Client: The target is a DUF6908 domain-containing protein from Sphingobacteriaceae, with this sequence: MRTLNKESTEMFCLLIEKLNGKQHLKIENEPFMPLVIEKIGEAYDGEALLFSLCHYYKQNGDLMQDPEVCFVFIDGRTGDSSGYEHVQIIPYSFEQANLGIYQVSITFYCGVVEHCDEQMQNDHTVFAEGWLKNILAQGFIQA

The starting design is a 65-residue minibinder: MIEEIAKIIEENRGRLDVVVRNLDTDEQEEYLPFEVEELGLTEEDIESFEVKEVNGRLRLIIDVR

In silico complex, binder last:
Amino acid sequence: MRTLNKESTEMFCLLIEKLNGKQHLKIENEPFMPLVIEKIGEAYDGEALLFSLCHYYKQNGDLMQDPEVCFVFIDGRTGDSSGYEHVQIIPYSFEQANLGIYQVSITFYCGVVEHCDEQMQNDHTVFAEGWLKNILAQGFIQA
Amino acid sequence: MIEEIAKIIEENRGRLDVVVRNLDTDEQEEYLPFEVEELGLTEEDIESFEVKEVNGRLRLIIDVR
């Protein structure tokens, strides 16, 4: 399993800080699609949190994720929000609705990892790193 | 039915699309799970619901009047 690099981990943590413990947060930042962060579950008896990050639009009533990526989030930090080297973030799914693509690289059974498609999971991580860089550059943290 | 729908949503976040279909107007809209919760649907609104699997994702269809 490939984790996010240092820069992407820091960017994701800033989004989680902006979420501020809520179940979800929708960030509007015109002219870009809204960005939604959502807590979607837990794994390993709550040691890992699961989040989705989603850009979307509506087209004639249809929901168009463009894209949605889900992540395993393991926060080994103690105390404050610093120490990003203790955070592990593992992308595990990708959806692009206008292309009809839905991919799951990690499956779970009874709250633990069942299977990992290593190459697909690596591709999800590479994509998420580029996407998080764009999200930061587009000003979503400040929005 | 509200409790069942809420459980389906909670258990399947991240792989669930929700369709709310109005049987009186023939209109429908798809929502992210959190958006459905914001609609404020009541037990009185809901006629029926079903869950289907489409291309590896779950699709919850809620019929309202």
């Amino acid at each position: 399993m490939r984790t996010l690099n240092k820069e992407s981990t820091e960017m994701f943590c800033l989004l989680i800080e902006k979420l501020n413990g809520k179940q979800h947060l929708k960030i509007e930042n015109e002219p870009f699609m809204p960005l939604v962060i959502e807590k979607i579950g837990e794994a390993y008896d709550g040691e890992a949190l699961l989040f989705s990050l989603c850009h979307y639009y509506k087209q004639n009533g249809d929901l168009m994720q463009d894209p949605e990526v889900c992540f395993v989030f393991i926060d080994g930090r103690t105390g404050d929000s610093s120490g990003y080297e203790h955070v592990q973030i593992i992308p595990y799914s990708f959806e692009q609705a206008n292309l009809g693509i839905y991919q799951v690289s990690i499956t779970f059974y009874c709250g633990v990892v069942e299977h990992c498609d290593e190459q697909m999971q690596n591709d999800h991580t590479v994509f998420a790193e580029g996407w998080l860089k764009n999200i930061l550059a587009q000003g979503f943290i400040q929005a | 039915m509200i409790e069942e729908i809420a459980k389906i949503i909670e258990e399947n976040r991240g792989r669930l699309d929700v369709v709310v279909r109005n049987l009186d107007t023939d209109e429908q809209e798809e929502y992210l799970p959190f958006e459905v919760e914001e609609l404020g649907l009541t037990e009185e609104d809901i006629e029926s619901f079903e869950v289907k699997e489409v291309n590896g994702r779950l699709r919850l269809i809620i019929d309202v009047r």

How does it sit?

Consultant: The structures and binding effects we discuss are all computed, not measured. The binder lies against a site made mostly of strands. Its E30 forms backbone hydrogen bonds with target K58 and G61, while its E29 and E35 form salt bridges with K58. Binder L32 rests against target Y56 and L63, and binder F34 covers target H24 and V36. Binder R13 pairs with target E38, and binder R57 with target E68 and E95.

Client: What does Y to G at position 31 of the binder do?

Consultant: Predicted binding is greatly reduced. Y31, in a loop, only grazes target K58 and L63, yet with glycine the binder has no reliable placement. Such light contacts don't explain the loss. Glycine may loosen the loop that positions L32.

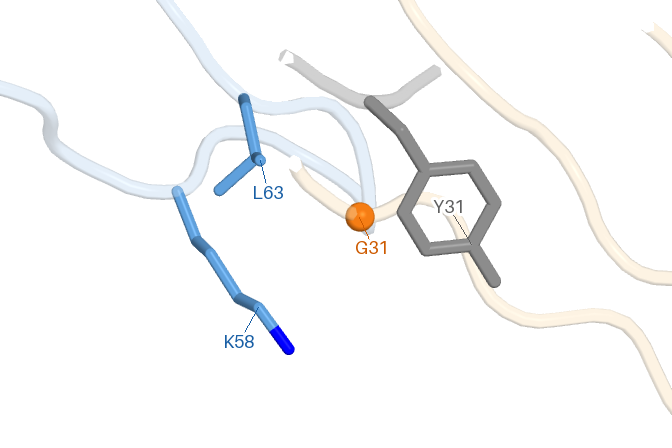
Y to G at binder position 31, with the old side chain in gray, the new residue in orange, and target K58 and L63 in blue. Each close-up shows one of several predicted models, with close polar atoms joined by dashes; some don't hold up in repeat predictions, and the text doesn't count them.

Client: And E to I at position 38?

Consultant: That ranks far lower than the starting design. The binder's own E38, in helix 2, hydrogen bonds to target H24. An isoleucine side chain cannot make that bond, which may be why no convincing complex emerges.

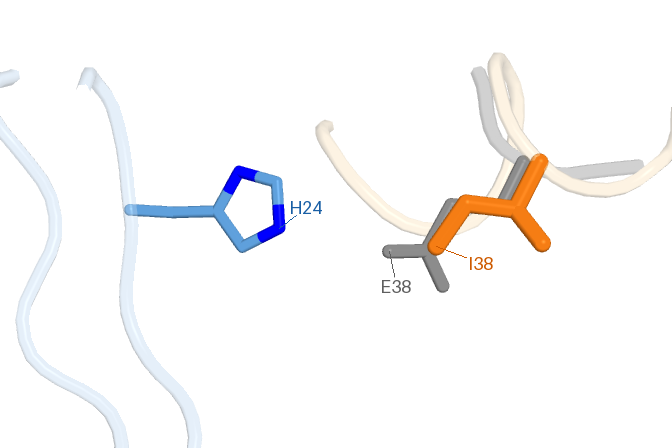
E to I at binder position 38, with target H24.

Client: How about R to F at position 13?

Consultant: This is expected to be a much weaker binder. R13 reaches from a loop to form a salt bridge with target E38 and lean on target I40. Phenylalanine offers a nonpolar surface but no charge, and the binding arrangement becomes uncertain, suggesting that the charge matters.

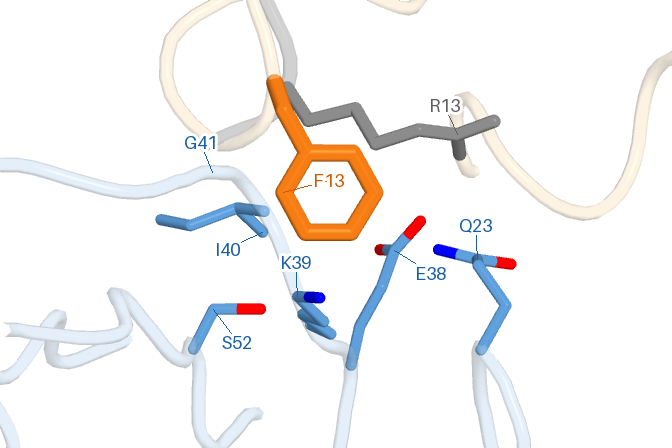
R to F at binder position 13, laid onto the earlier design's pose, with target residues including E38 and I40.

Client: What comes of F to Y at position 34?

Consultant: Predicted binding is improved, and this becomes the working design. Either ring, in helix 2, lies against target H24 and V36. Meanwhile, binder E35 loses its hydrogen bond to target Y56 and its salt bridge with K58, so the contacts don't account for the gain. Tyrosine's hydroxyl may suit the partly polar surroundings.

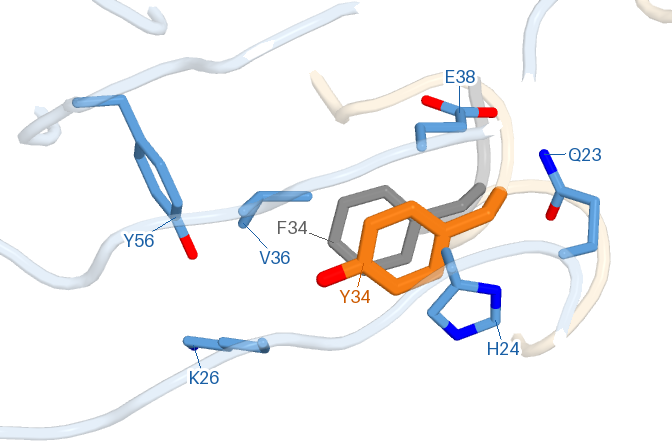
F to Y at binder position 34, with target residues including H24, V36 and Y56.

Client: Then Y to A at position 34?

Consultant: The mutation is predicted to destabilize the complex severely. Alanine removes the ring that covers target H24 and V36, and the binder can no longer be placed with confidence. A methyl group is probably too small to span that patch, so Y34 stays.

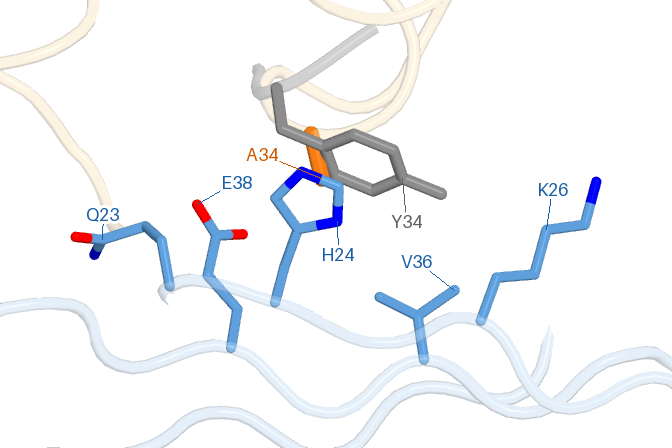
Y to A at binder position 34, with target residues including H24 and V36.

Client: What happens with R to N at position 13?

Consultant: It ranks far below the working design. Where arginine meets target E38 and I40, asparagine yields no dependable pose. It is polar but short and neutral, so the ability to hydrogen bond seems a poor substitute for arginine's reach and charge.

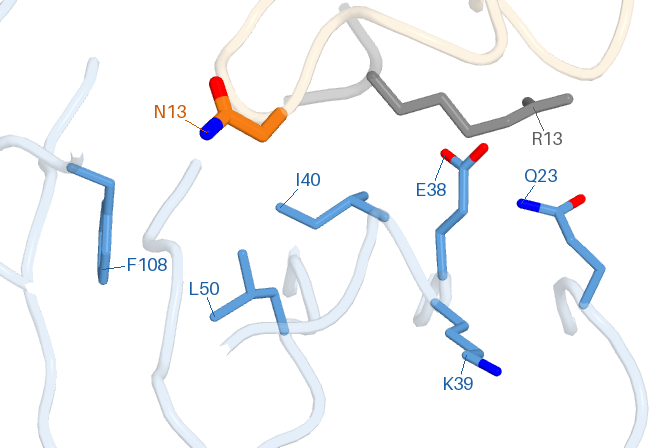
R to N at binder position 13, overlaid on the earlier design's pose, with target residues including E38 and I40.

Client: And R to W at position 15?

Consultant: Predicted binding is sharply reduced. R15, a loop residue, merely brushes target Y102, yet tryptophan leaves the binder's position in doubt. That slight contact doesn't explain the result, though the added bulk or lost charge could contribute. R15 is kept.

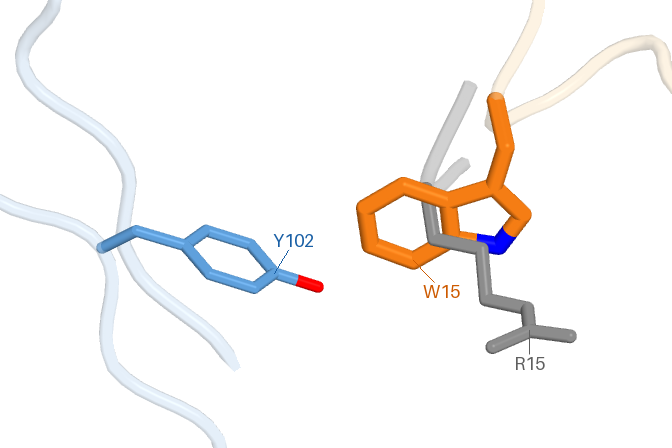
R to W at binder position 15, with target Y102.

Client: How does R to W at position 13 fare?

Consultant: A much weaker binder is expected. Tryptophan cannot reproduce arginine's salt bridge with target E38, and no credible bound arrangement appears. Whatever its large ring might offer target I40 apparently does not compensate.

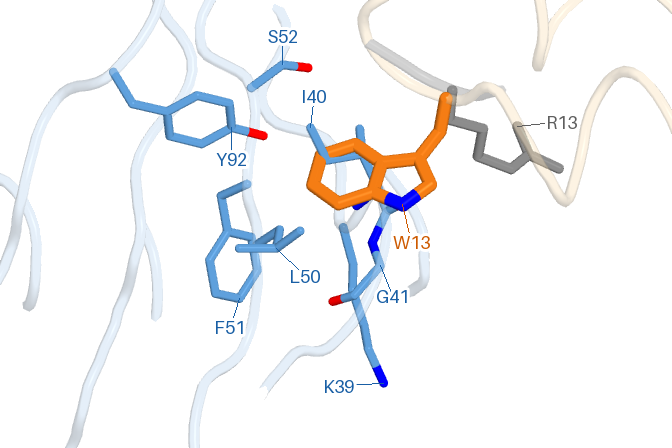
R to W at binder position 13, placed on the earlier design's pose, with target residues including K39, I40 and L50.

Client: The next step is N to G at position 55. What follows?

Consultant: Predicted binding is essentially unchanged. N55 sits in a loop and skims target G100 and Y102, while glycine keeps only a faint contact with Y102. The side chain seems to contribute little, and the working design retains N55.

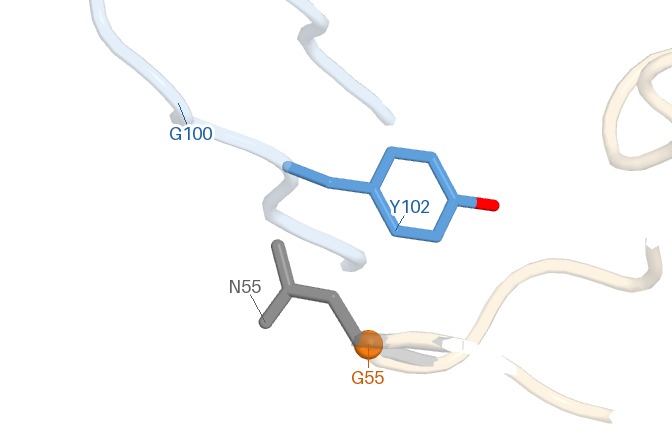
N to G at binder position 55, with target G100 and Y102.

Client: What about Y to N at position 34?

Consultant: That ranks much lower. Tyrosine's packing against target H24 and V36 gives way to a complex with no clear geometry. Both side chains carry a polar group, so the ring is probably what asparagine is missing.

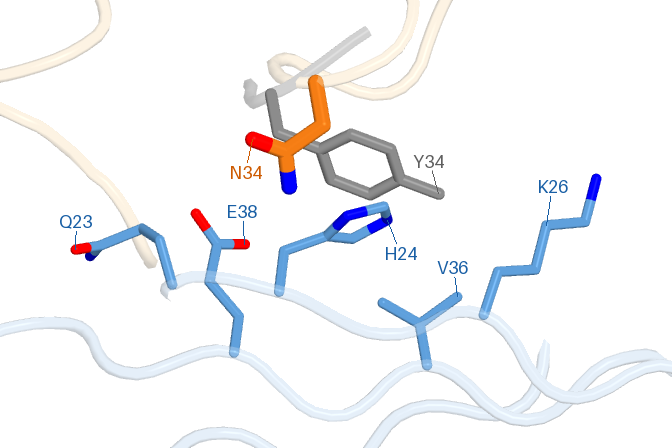
Y to N at binder position 34, with target residues including H24, V36 and E38.

Client: And E to G at position 30?

Consultant: This mutation is predicted to stabilize the complex, and it joins Y34 in the working design. E30, in strand 2, rests against target D62 and L63 and hydrogen bonds to the L63 backbone, but it also holds a negative charge near that of D62. Glycine gives up those contacts and keeps the backbone hydrogen bonds to target K58 and G61. Relief from repulsion plausibly outweighs the lost packing. Elsewhere, binder Y34 gains contact with target E38, and binder E35 forms a salt bridge with target K26, both of which may help.

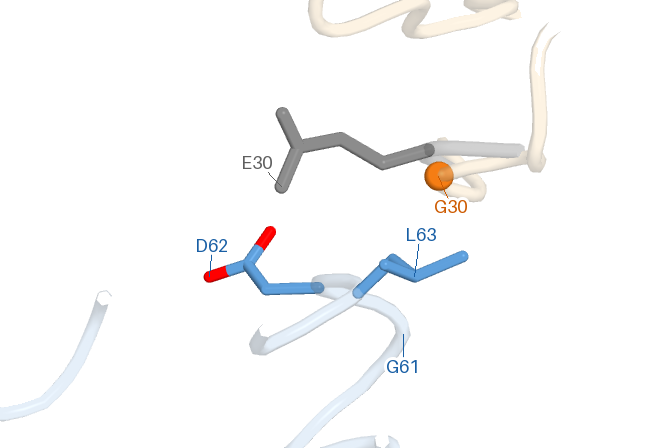
E to G at binder position 30, with target G61, D62 and L63.

Client: From there, what does R to L at position 13 give?

Consultant: It is expected to be a far weaker binder. Leucine might suit the nonpolar target I40, but it cannot pair with target E38 as arginine does, and no trustworthy pose results. An aliphatic side chain appears to be no more of a substitute than an aromatic one.

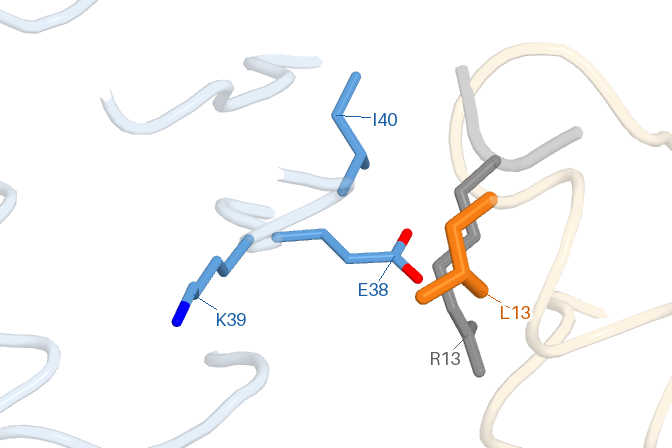
R to L at binder position 13, with target E38, K39 and I40.

Client: What about R to N at position 13, now with G30 present?

Consultant: Once more, predicted binding is heavily reduced. Without arginine's contacts to target E38 and I40, the placement is again unreliable. The gain from G30 does not seem to make R13 dispensable.

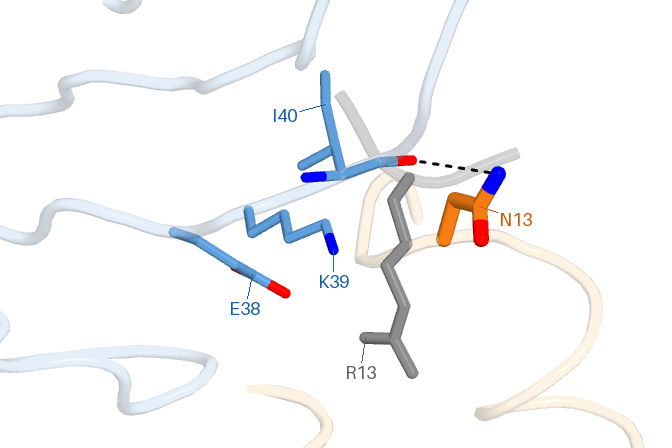
R to N at binder position 13, with target E38, K39 and I40.

Client: How does L to F at position 32 compare?

Consultant: It ranks about level with the working design, so L32 stays. At this stage the loop leucine nestles against target V36, Y56 and L63. Phenylalanine keeps those contacts and also reaches target C54. The patch seems to accept either hydrophobic side chain, and touching more of it brings no clear predicted benefit.

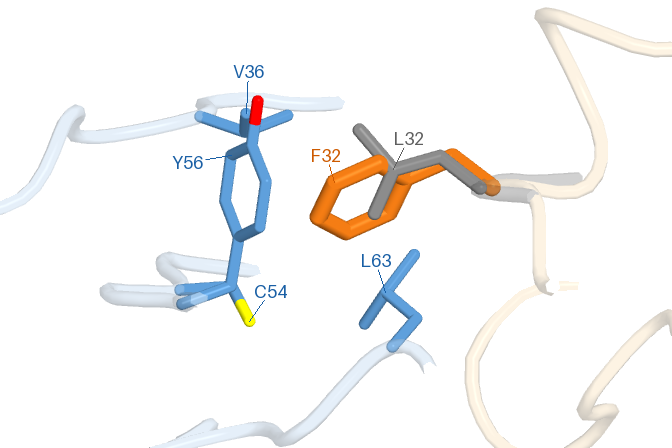
L to F at binder position 32, with target V36, C54, Y56 and L63.

Client: And Y to M at position 31?

Consultant: Predicted binding is about the same, and Y31 is retained. Methionine keeps the glancing contact with target L63 but not that with K58. Binder Y34 also loses its contact with target E38, and binder E35 its bridge to target K26, at little apparent cost. Since glycine here ranks far lower in the starting design, the loop may need a substantial side chain, though not necessarily a ring.

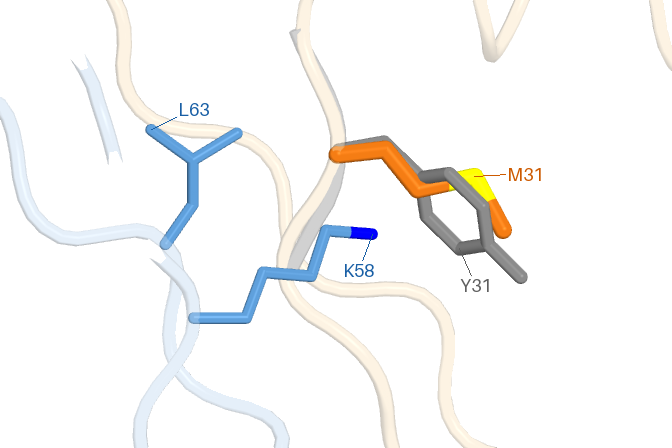
Y to M at binder position 31, with target K58 and L63.

Client: What does Y to N at position 34 do alongside G30?

Consultant: It is predicted to destabilize the complex, so tyrosine stays. Asparagine still touches target H24 but loses V36 and E38, and the salt bridge from binder E35 to target K26 disappears. The drop is milder than for the same mutation earlier, perhaps because G30 helps the rest of the interface hold, but the ring's broader coverage still seems to matter.

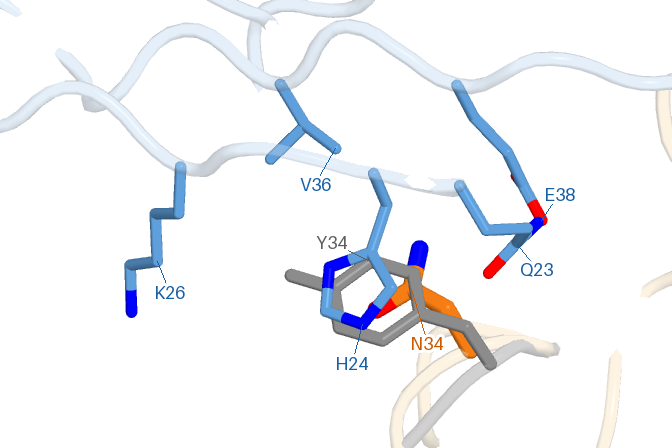
Y to N at binder position 34, with target residues including H24, K26, V36 and E38.

Client: Which design comes out best overall?

Consultant: The one carrying F to Y at position 34 and E to G at position 30, which ranks far higher than the start and has a confidently predicted interface: MIEEIAKIIEENRGRLDVVVRNLDTDEQEGYLPYEVEELGLTEEDIESFEVKEVNGRLRLIIDVR

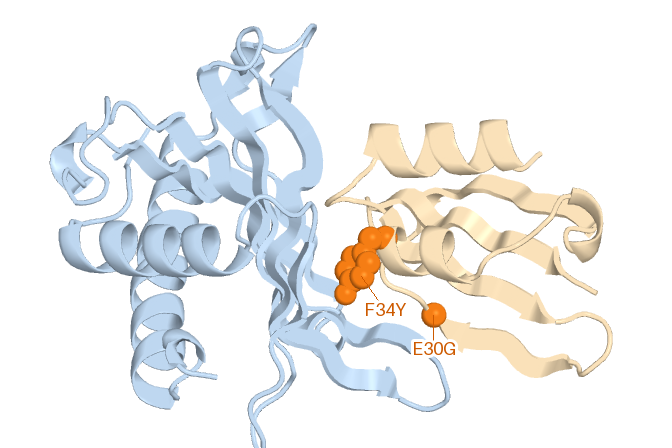
The whole final complex, with the target in pale blue, the binder in pale orange, and the residues that differ from the start as orange spheres.

Client: So what does this target want from a binder?

Consultant: The predictions favor arginine at binder position 13, pairing with target E38 and lying against I40. At position 34 they favor an aromatic ring over target H24 and V36, with tyrosine ahead of phenylalanine. At position 30 they prefer glycine to glutamate, keeping the backbone bonds to target K58 and G61 without a negative charge beside D62. Position 32 takes leucine or phenylalanine against target V36, Y56 and L63, and position 31 takes tyrosine or methionine.

Around these, binder E29, E35 and R57 form salt bridges with target K58, K26 and E68, respectively, and binder D17 hydrogen bonds to target Q65, although no step tests those positions directly. On the binder, the predictions argue against neutral replacements for R13, small side chains at 34, glycine at 31, tryptophan at 15, and isoleucine in place of the glutamate at 38.